The target was a putative alcohol dehydrogenase from Bacteroides.

Target sequence: MDTILLARFQSDYRANLLCSVLKNEGIESFKRNENSATVLAGLPGFEIEVYVFDKDYERAKEIYAEGFPDAAQ

Starting nanobody (numbered sequentially, like the target): QVQLVESGGGLVQAGGSLRLSCAASGRTSSIKNMGWFRQAPGKEREFVAAIRWSGGRTYYADSVKGRFTISRDNAKNTVYLQMNSLKPEDTAVYYCAATERRSLGFLDDAYDYWGQGTQVTVSS

This is the structural model for those sequences.
Amino acid sequence: MDTILLARFQSDYRANLLCSVLKNEGIESFKRNENSATVLAGLPGFEIEVYVFDKDYERAKEIYAEGFPDAAQ
Amino acid sequence: QVQLVESGGGLVQAGGSLRLSCAASGRTSSIKNMGWFRQAPGKEREFVAAIRWSGGRTYYADSVKGRFTISRDNAKNTVYLQMNSLKPEDTAVYYCAATERRSLGFLDDAYDYWGQGTQVTVSS
Repeated sequence: MDTILLARFQSDYRANLLCSVLKNEGIESFKRNENSATVLAGLPGFEIEVYVFDKDYERAKEIYAEGFPDAAQ
Repeated sequence: QVQLVESGGGLVQAGGSLRLSCAASGRTSSIKNMGWFRQAPGKEREFVAAIRWSGGRTYYADSVKGRFTISRDNAKNTVYLQMNSLKPEDTAVYYCAATERRSLGFLDDAYDYWGQGTQVTVSS
């Protein structure tokens, strides 16, 4: 079972909030702190990545878009 | 243009229940989403629950799942937070928030209108 990158945050608070809501929806999520990937595009600082399983991606994406509309576009 | 007034806070023993109310007045037809946030002393304000005004879709923080229920009363322009099985860690000032935005945000910067807050204290 593969995981897919769902979202990137520059804030532990926001990443934890998304993971909290996903858990309530029965969706497992995994955080990864990524320092090397965040500097490649000239982005500032560390990014926190949130991953989900393939089977949950479409629903997780809807939740992410609902809760963080500016990020989801 | 929208005013929010919370009520129902107070002191309660652990394991008890409280029902918070948030009455909206003014230009309430523009409200699309409402939510509850809380702030404990010395901590950042955190998301508790949100409800879409149309359709009633709800979201909760994991810390309150199964214990808290957000609901609405269209006739009274009021949203409620039923809090059951309260724990000392639920002690905080609870804030009602509302937005005219179509998306139901989890972040406090997604909300345009805020109440004054109501204190909830859960004693052990």

All structures and outcomes below were predicted rather than measured, and real binding may differ.

## Variant 1

Three CDR2 residues of the binder were changed: Arg52 to Leu, Arg57 to Gln and Tyr59 to Ile. Arg52 had formed a salt bridge with target Glu66, Arg57 had grazed target Ile63, and Tyr59 had rested against target Val21, Glu25, Ile63 and Glu66. Computed binding went down sharply, and the starting sequence remained the working design. The variant could not be placed reliably on the target. Removing positive charges and an aromatic ring beside two glutamates may have been responsible, although these effects were not separated.

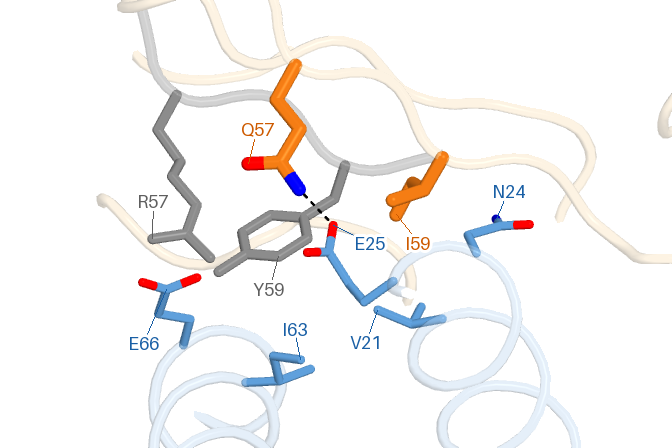
Binder Tyr59 to Ile and Arg57 to Gln, with old side chains in gray, new ones in orange, and target Val21, Asn24, Glu25, Ile63 and Glu66 in blue. Throughout, dashed lines are the polar contacts of just the one model drawn; the text counts only contacts that most of the models share.

## Variant 2

The binder's CDR3 received Leu104 to Met, Gly105 to Arg and Phe106 to Tyr. Leu104 had packed against target Glu66 and made a backbone hydrogen bond to it, while Gly105 had only brushed target Glu66 and Gly67. Phe106 had sat among target Leu17, Val21, Ile63, Gly67 and Phe68, sharing a main-chain hydrogen bond with Gly67. The result was a far poorer predicted binder, with no dependable binding geometry. Burying a hydroxyl in that nonpolar pocket could have been costly, as could either neighboring substitution.

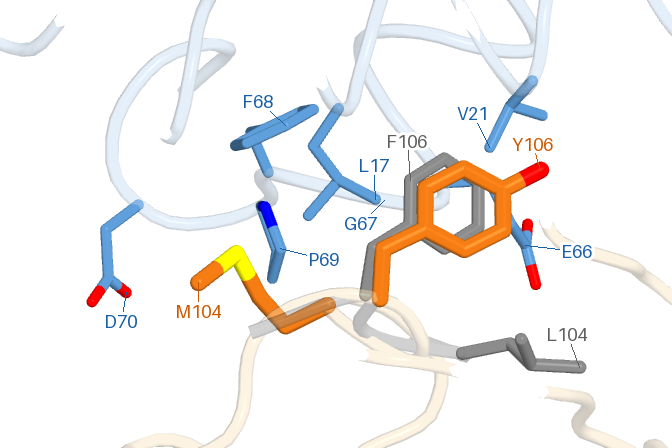
Binder Phe106 to Tyr and Leu104 to Met, overlaid on the working design's pose near target Leu17, Val21 and Glu66 through Asp70.

## Variant 3

Binder Leu104 to Tyr was tested alone, replacing a CDR3 residue that lay against target Glu66 and hydrogen bonded to it through the backbone. Computed binding went down, so leucine stayed. The new contacts were uncertain, but a large aromatic ring may have fitted poorly where the loop ran close to the target helix.

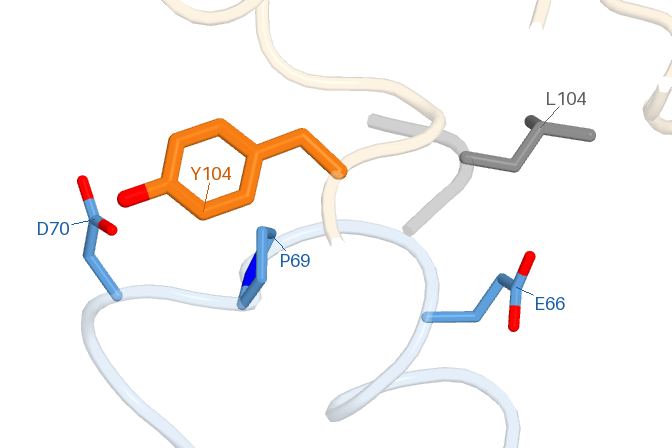
Binder Leu104 to Tyr, superimposed on the working design's pose beside target Glu66, Pro69 and Asp70.

## Variant 4

This variant combined Thr99 to Asn, Arg102 to Lys and Ser103 to Lys in the binder's CDR3. Of the original residues, only Ser103 had touched the target consistently, at Pro69. The variant was a better predicted binder and became the working design, with all three substitutions carried forward.

Lys103 lay against target Glu66 as well as Pro69, whereas Asn99 and Lys102 made no lasting contact. Binder Arg45 lost its backbone hydrogen bond to target Tyr13, and binder Asp109 its salt bridge with target Arg14. A longer, positive side chain beside Glu66 plausibly helped, but Lys103 was not tested alone.

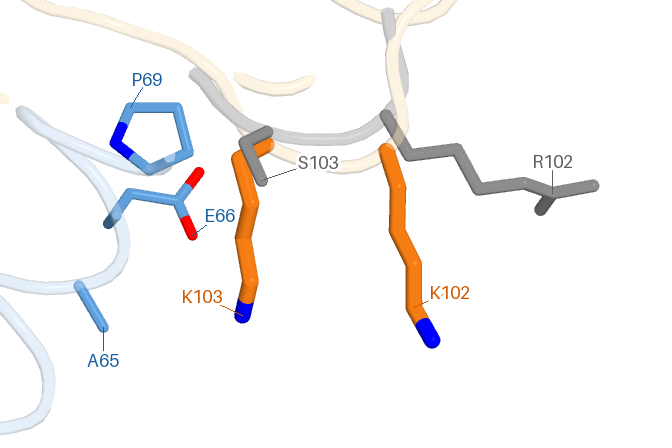
Binder Ser103 to Lys and Arg102 to Lys, with target Ala65, Glu66 and Pro69.

## Variant 5

Binder Leu104 to Val shortened the CDR3 side chain resting on target Glu66. Computed binding went up, and Val104 joined the working design. Valine kept both the packing and the backbone hydrogen bond to Glu66, while binder Tyr59 lost contact with target Ile63. The contacts did not explain the gain; a compact, beta-branched residue may have helped hold the loop in a suitable shape.

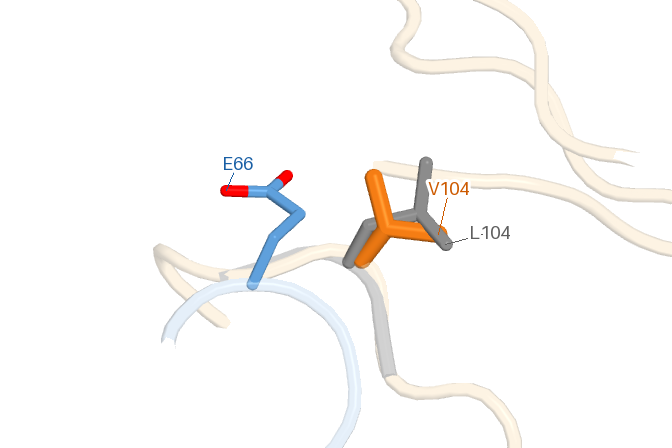
Binder Leu104 to Val beside target Glu66.

## Variant 6

Phe106 to Ile, Leu107 to Phe and Asp109 to Asn were introduced into the binder's CDR3. Phe106 had occupied the nonpolar pocket, Leu107 had lain against target Tyr13, Arg14 and Phe68, and Asp109 had only marginally reached Arg14. This was a much poorer predicted binder than the working design, and its placement was unresolved. Reshaping adjacent hydrophobic residues may have spoiled their fit, and removing a negative charge near Arg14 may have added to the cost.

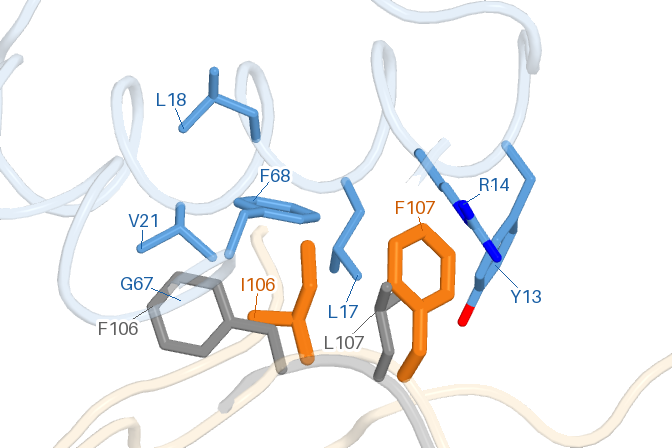
Binder Leu107 to Phe and Phe106 to Ile, overlaid on the working design's pose with target Tyr13, Arg14, Leu17, Val21 and Phe68.

## Variant 7

The binder substitutions were Arg52 to Tyr in CDR2, with Val104 to Phe and Phe106 to Tyr in CDR3. Arg52 and Val104 had both engaged target Glu66, and Phe106 had filled the adjacent pocket. Computed binding went down steeply, and no trustworthy complex emerged. Loss of the Arg52 charge, extra bulk at 104 and a polar group at 106 were all possible causes.

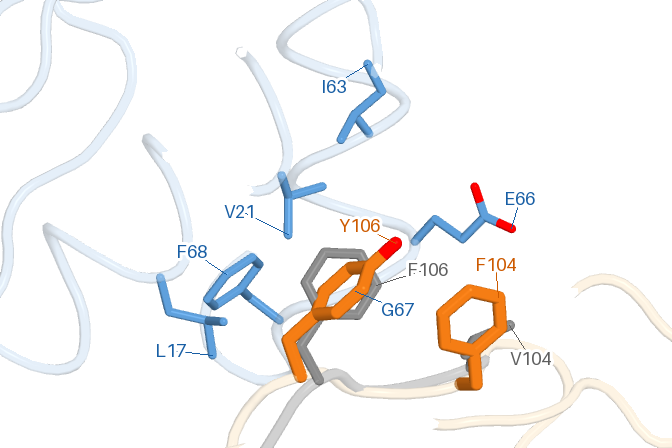
Binder Phe106 to Tyr and Val104 to Phe among target Leu17, Val21, Ile63, Glu66, Gly67 and Phe68.

## Variant 8

Binder Phe106 to Pro altered only the residue that filled the pocket and hydrogen bonded to the main chain of target Gly67. It gave a far poorer predicted binder, whose contacts could not be assigned. Proline lacks both an aromatic ring and a backbone amide hydrogen, and it restricts the main chain, so packing and loop geometry probably suffered together.

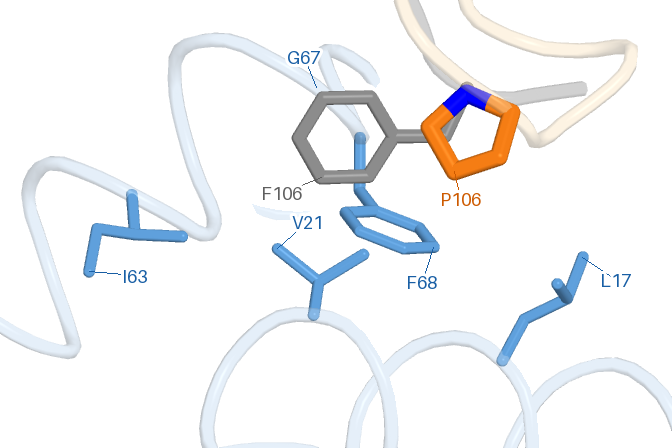
Binder Phe106 to Pro with target Leu17, Val21, Ile63, Gly67 and Phe68.

## Variant 9

Binder Phe106 to Ile was next made on its own, replacing the ring that met target Leu17, Val21, Ile63, Gly67 and Phe68. Computed binding went down by a large margin, with no well-defined pose. Hydrophobicity alone appeared insufficient: the shorter, branched isoleucine presumably could not cover the surface reached by a flat phenyl ring.

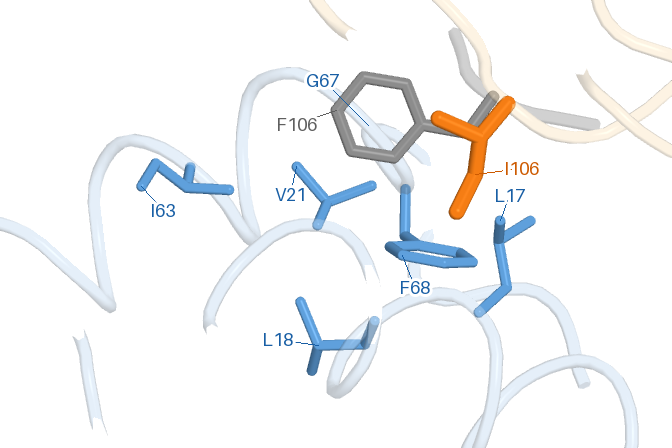
Binder Phe106 to Ile, superimposed on the working design's pose among target Leu17, Leu18, Val21, Ile63, Gly67 and Phe68.

## Variant 10

Binder Arg52 to His, Lys103 to His and Gly105 to Leu changed three residues around target Glu66. Arg52 had supplied the salt bridge, Lys103 had lain against Glu66 and target Pro69, and Gly105 had shared a main-chain hydrogen bond with Glu66. The combination was a much poorer predicted binder.

His52 made no consistent contact. His103 touched Glu66 and hydrogen bonded to the backbone of target Ala65, while Leu105 met Pro69 but lacked the bond to Glu66. Binder Arg57 lost a salt bridge it had by then formed with target Glu25 and approached the like-charged target Arg59. Weaker pairing with both glutamates probably outweighed the recovered contacts of binder Tyr59 with target Ile63 and binder Asp109 with target Arg14.

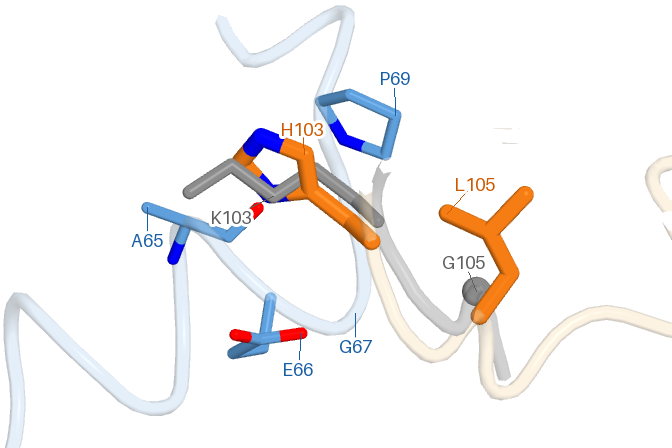
Binder Lys103 to His and Gly105 to Leu beside target Ala65, Glu66, Gly67 and Pro69.

## Variant 11

Binder Phe106 to Gln put an amide in place of the ring seated between target Leu17, Val21, Ile63, Gly67 and Phe68. Relative to the working design, computed binding went far down. The complex was too uncertain to interpret, but glutamine would likely have found few hydrogen-bond partners in the pocket to replace the water it shed.

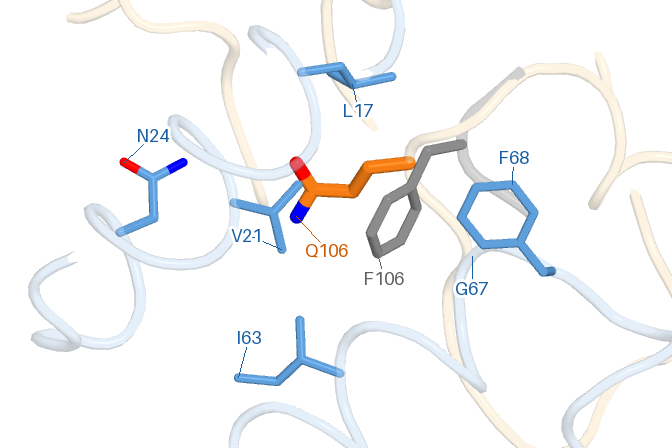
Binder Phe106 to Gln with target Leu17, Val21, Asn24, Ile63, Gly67 and Phe68.

## Variant 12

Binder Gly105 to Asn added a side chain to the CDR3 residue whose main chain bonded to that of target Glu66. A better predicted binder resulted, and it became the working design. Asn105 preserved the hydrogen bond and also rested against target Pro69. Its modest size seemed to allow extra contact without disturbing the backbone pairing.

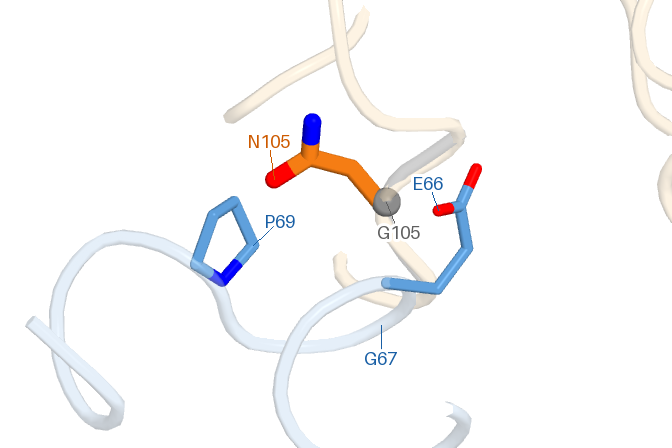
Binder Gly105 to Asn near target Glu66, Gly67 and Pro69.

## Variant 13

This variant carried binder Arg52 to Lys, Tyr59 to Lys and Leu107 to Phe. Arg52 had paired with target Glu66, Tyr59 had covered target Val21 and Glu66, and Leu107 had touched target Arg14 and Phe68. Computed binding went down greatly, and the binder had no reliable position. Lysine retained the charge at 52 but not arginine's hydrogen-bonding geometry, and the other substitutions may have disrupted packing.

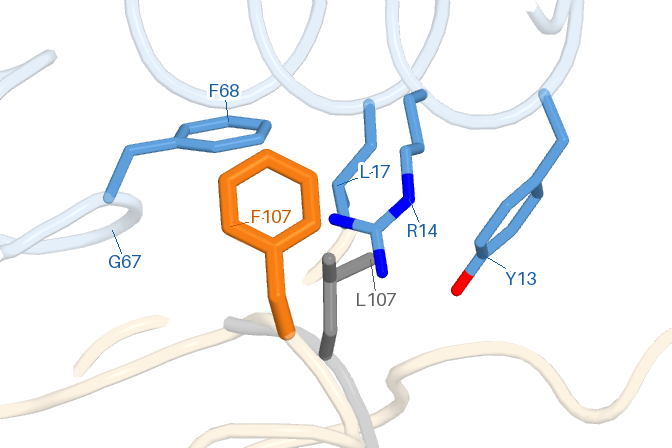
Binder Leu107 to Phe with target Tyr13, Arg14, Leu17, Gly67 and Phe68.

## Variant 14

Binder Tyr59 to Arg, Phe106 to Val and Leu107 to Phe were combined. Phe106 had filled the pocket, flanked by Tyr59 on target Val21 and Glu66 and by Leu107 on target Arg14 and Phe68. The variant was a far poorer predicted binder, without a credible pose. Given the single substitutions at 106, losing that ring may have been enough, though valine was not tested separately.

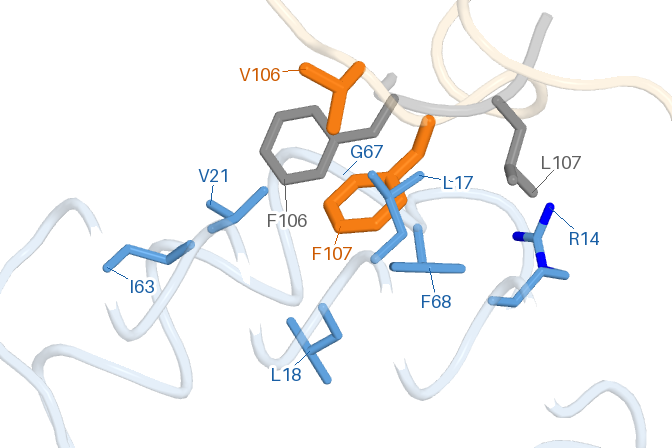
Binder Leu107 to Phe and Phe106 to Val near target Arg14, Leu17, Val21, Ile63 and Phe68.

## Variant 15

Binder Arg57 to Glu reversed the charge of the CDR2 residue paired with target Glu25. Computed binding went down, and arginine was retained. Glu57 formed a salt bridge with target Arg59 instead. The new pair apparently did not compensate, perhaps because it left a negative charge near Glu25.

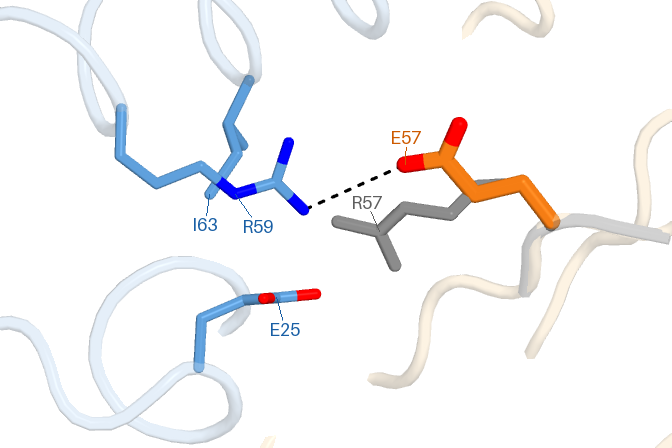
Binder Arg57 to Glu with target Glu25, Arg59 and Ile63.

## Variant 16

Binder Leu107 to Asn placed a polar residue where leucine had leaned on target Arg14 and Phe68. This made a poorer predicted binder. Asn107 still touched Arg14 but no longer reached Phe68, suggesting that nonpolar contact with that ring had been useful.

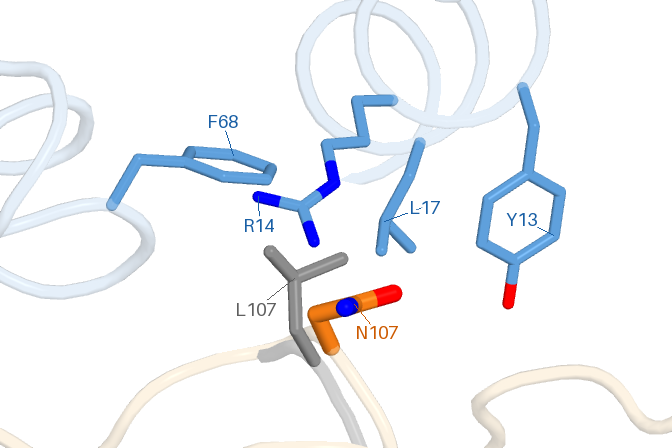
Binder Leu107 to Asn beside target Tyr13, Arg14, Leu17 and Phe68.

## Variant 17

Binder Lys102 to Ser accompanied two reversions, Val104 to Leu and Asn105 to Gly. Lys102 had made no regular contact, Val104 and Asn105 had hydrogen bonded to target Glu66, and Asn105 had also met target Pro69. Computed binding went down sharply.

Ser102 likewise found no partner, and the Glu66 contacts persisted, but Gly105 did not reach Pro69. Binder Tyr59 regained target Ile63, and binder Lys65 hydrogen bonded to the backbone of target Asn24. Undoing two individually favorable substitutions probably explained the drop, although Ser102 could have contributed.

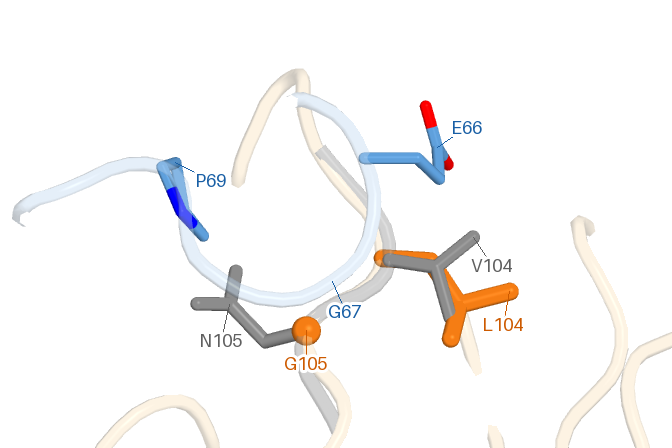
Binder Asn105 to Gly and Val104 to Leu with target Glu66, Gly67 and Pro69.

## Variant 18

Binder Asn105 to Tyr enlarged the residue that bonded to the main chain of target Glu66 and touched target Pro69. It was a much poorer predicted binder than the working design. Tyr105 kept both contacts and added target Phe68, while binder Tyr59 lost its packing against target Val21. The bulky ring may have shifted the binder, but the contacts did not clearly account for so large a loss.

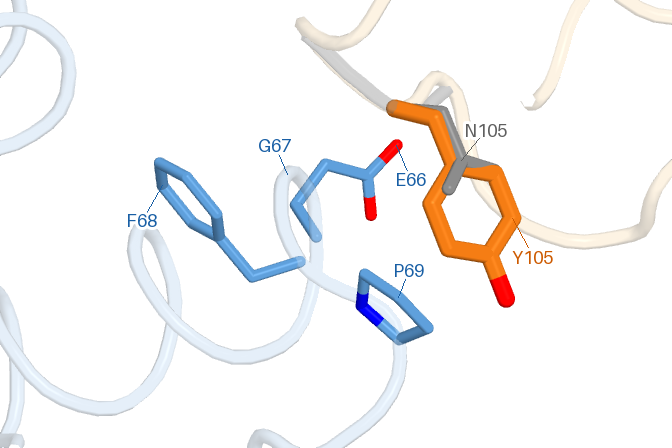
Binder Asn105 to Tyr beside target Glu66, Gly67, Phe68 and Pro69.

## Final design and predicted preferences

Variant 12 was the best overall, carrying Thr99 to Asn, Arg102 to Lys, Ser103 to Lys, Leu104 to Val and Gly105 to Asn. It was a far better predicted binder than the starting nanobody, with a confidently modelled interface.

Final sequence: QVQLVESGGGLVQAGGSLRLSCAASGRTSSIKNMGWFRQAPGKEREFVAAIRWSGGRTYYADSVKGRFTISRDNAKNTVYLQMNSLKPEDTAVYYCAANERKKVNFLDDAYDYWGQGTQVTVSS

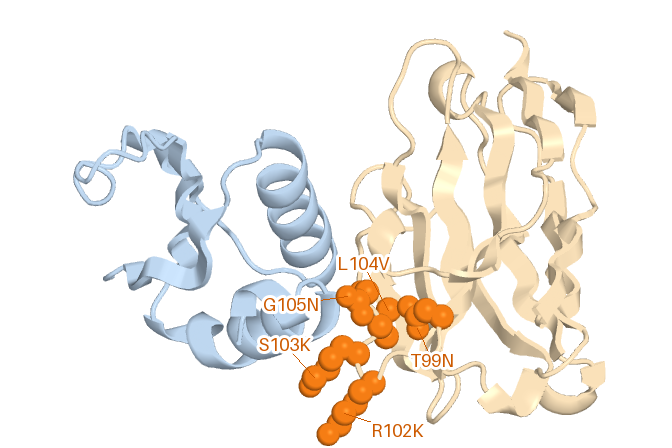
The whole final complex, with the target in pale blue, the binder in pale orange and side chains that differ from the start as orange spheres.

The predictions most clearly favored phenylalanine at binder position 106, in the pocket formed by target Leu17, Val21, Ile63, Gly67 and Phe68. Proline, isoleucine and glutamine were each strongly disfavored there. Around this anchor they preferred compact Val104 and Asn105, with backbones bonded to target Glu66, and nonpolar Leu107 against target Phe68. Lys103, beside target Glu66 and Pro69, was supported only as part of a group.

In the binder's CDR2, the predictions favored positive Arg57 opposite target Glu25. Arg52, paired with target Glu66, and aromatic Tyr59, on target Val21 and Glu66, also appeared worth keeping, although they were replaced only in combinations. Binder Asp109 paired with target Arg14 in the final model. The framework contacts went untested: Phe47 with target Leu17 and Val21, Asp62 with target Ser20 and Lys23, and Tyr60 and Lys65 with target Asn24.

Overall, the predictions argued against losing the binder's phenyl ring at 106, placing bulky tyrosine at 104 or 105, making 107 polar, or making 57 acidic.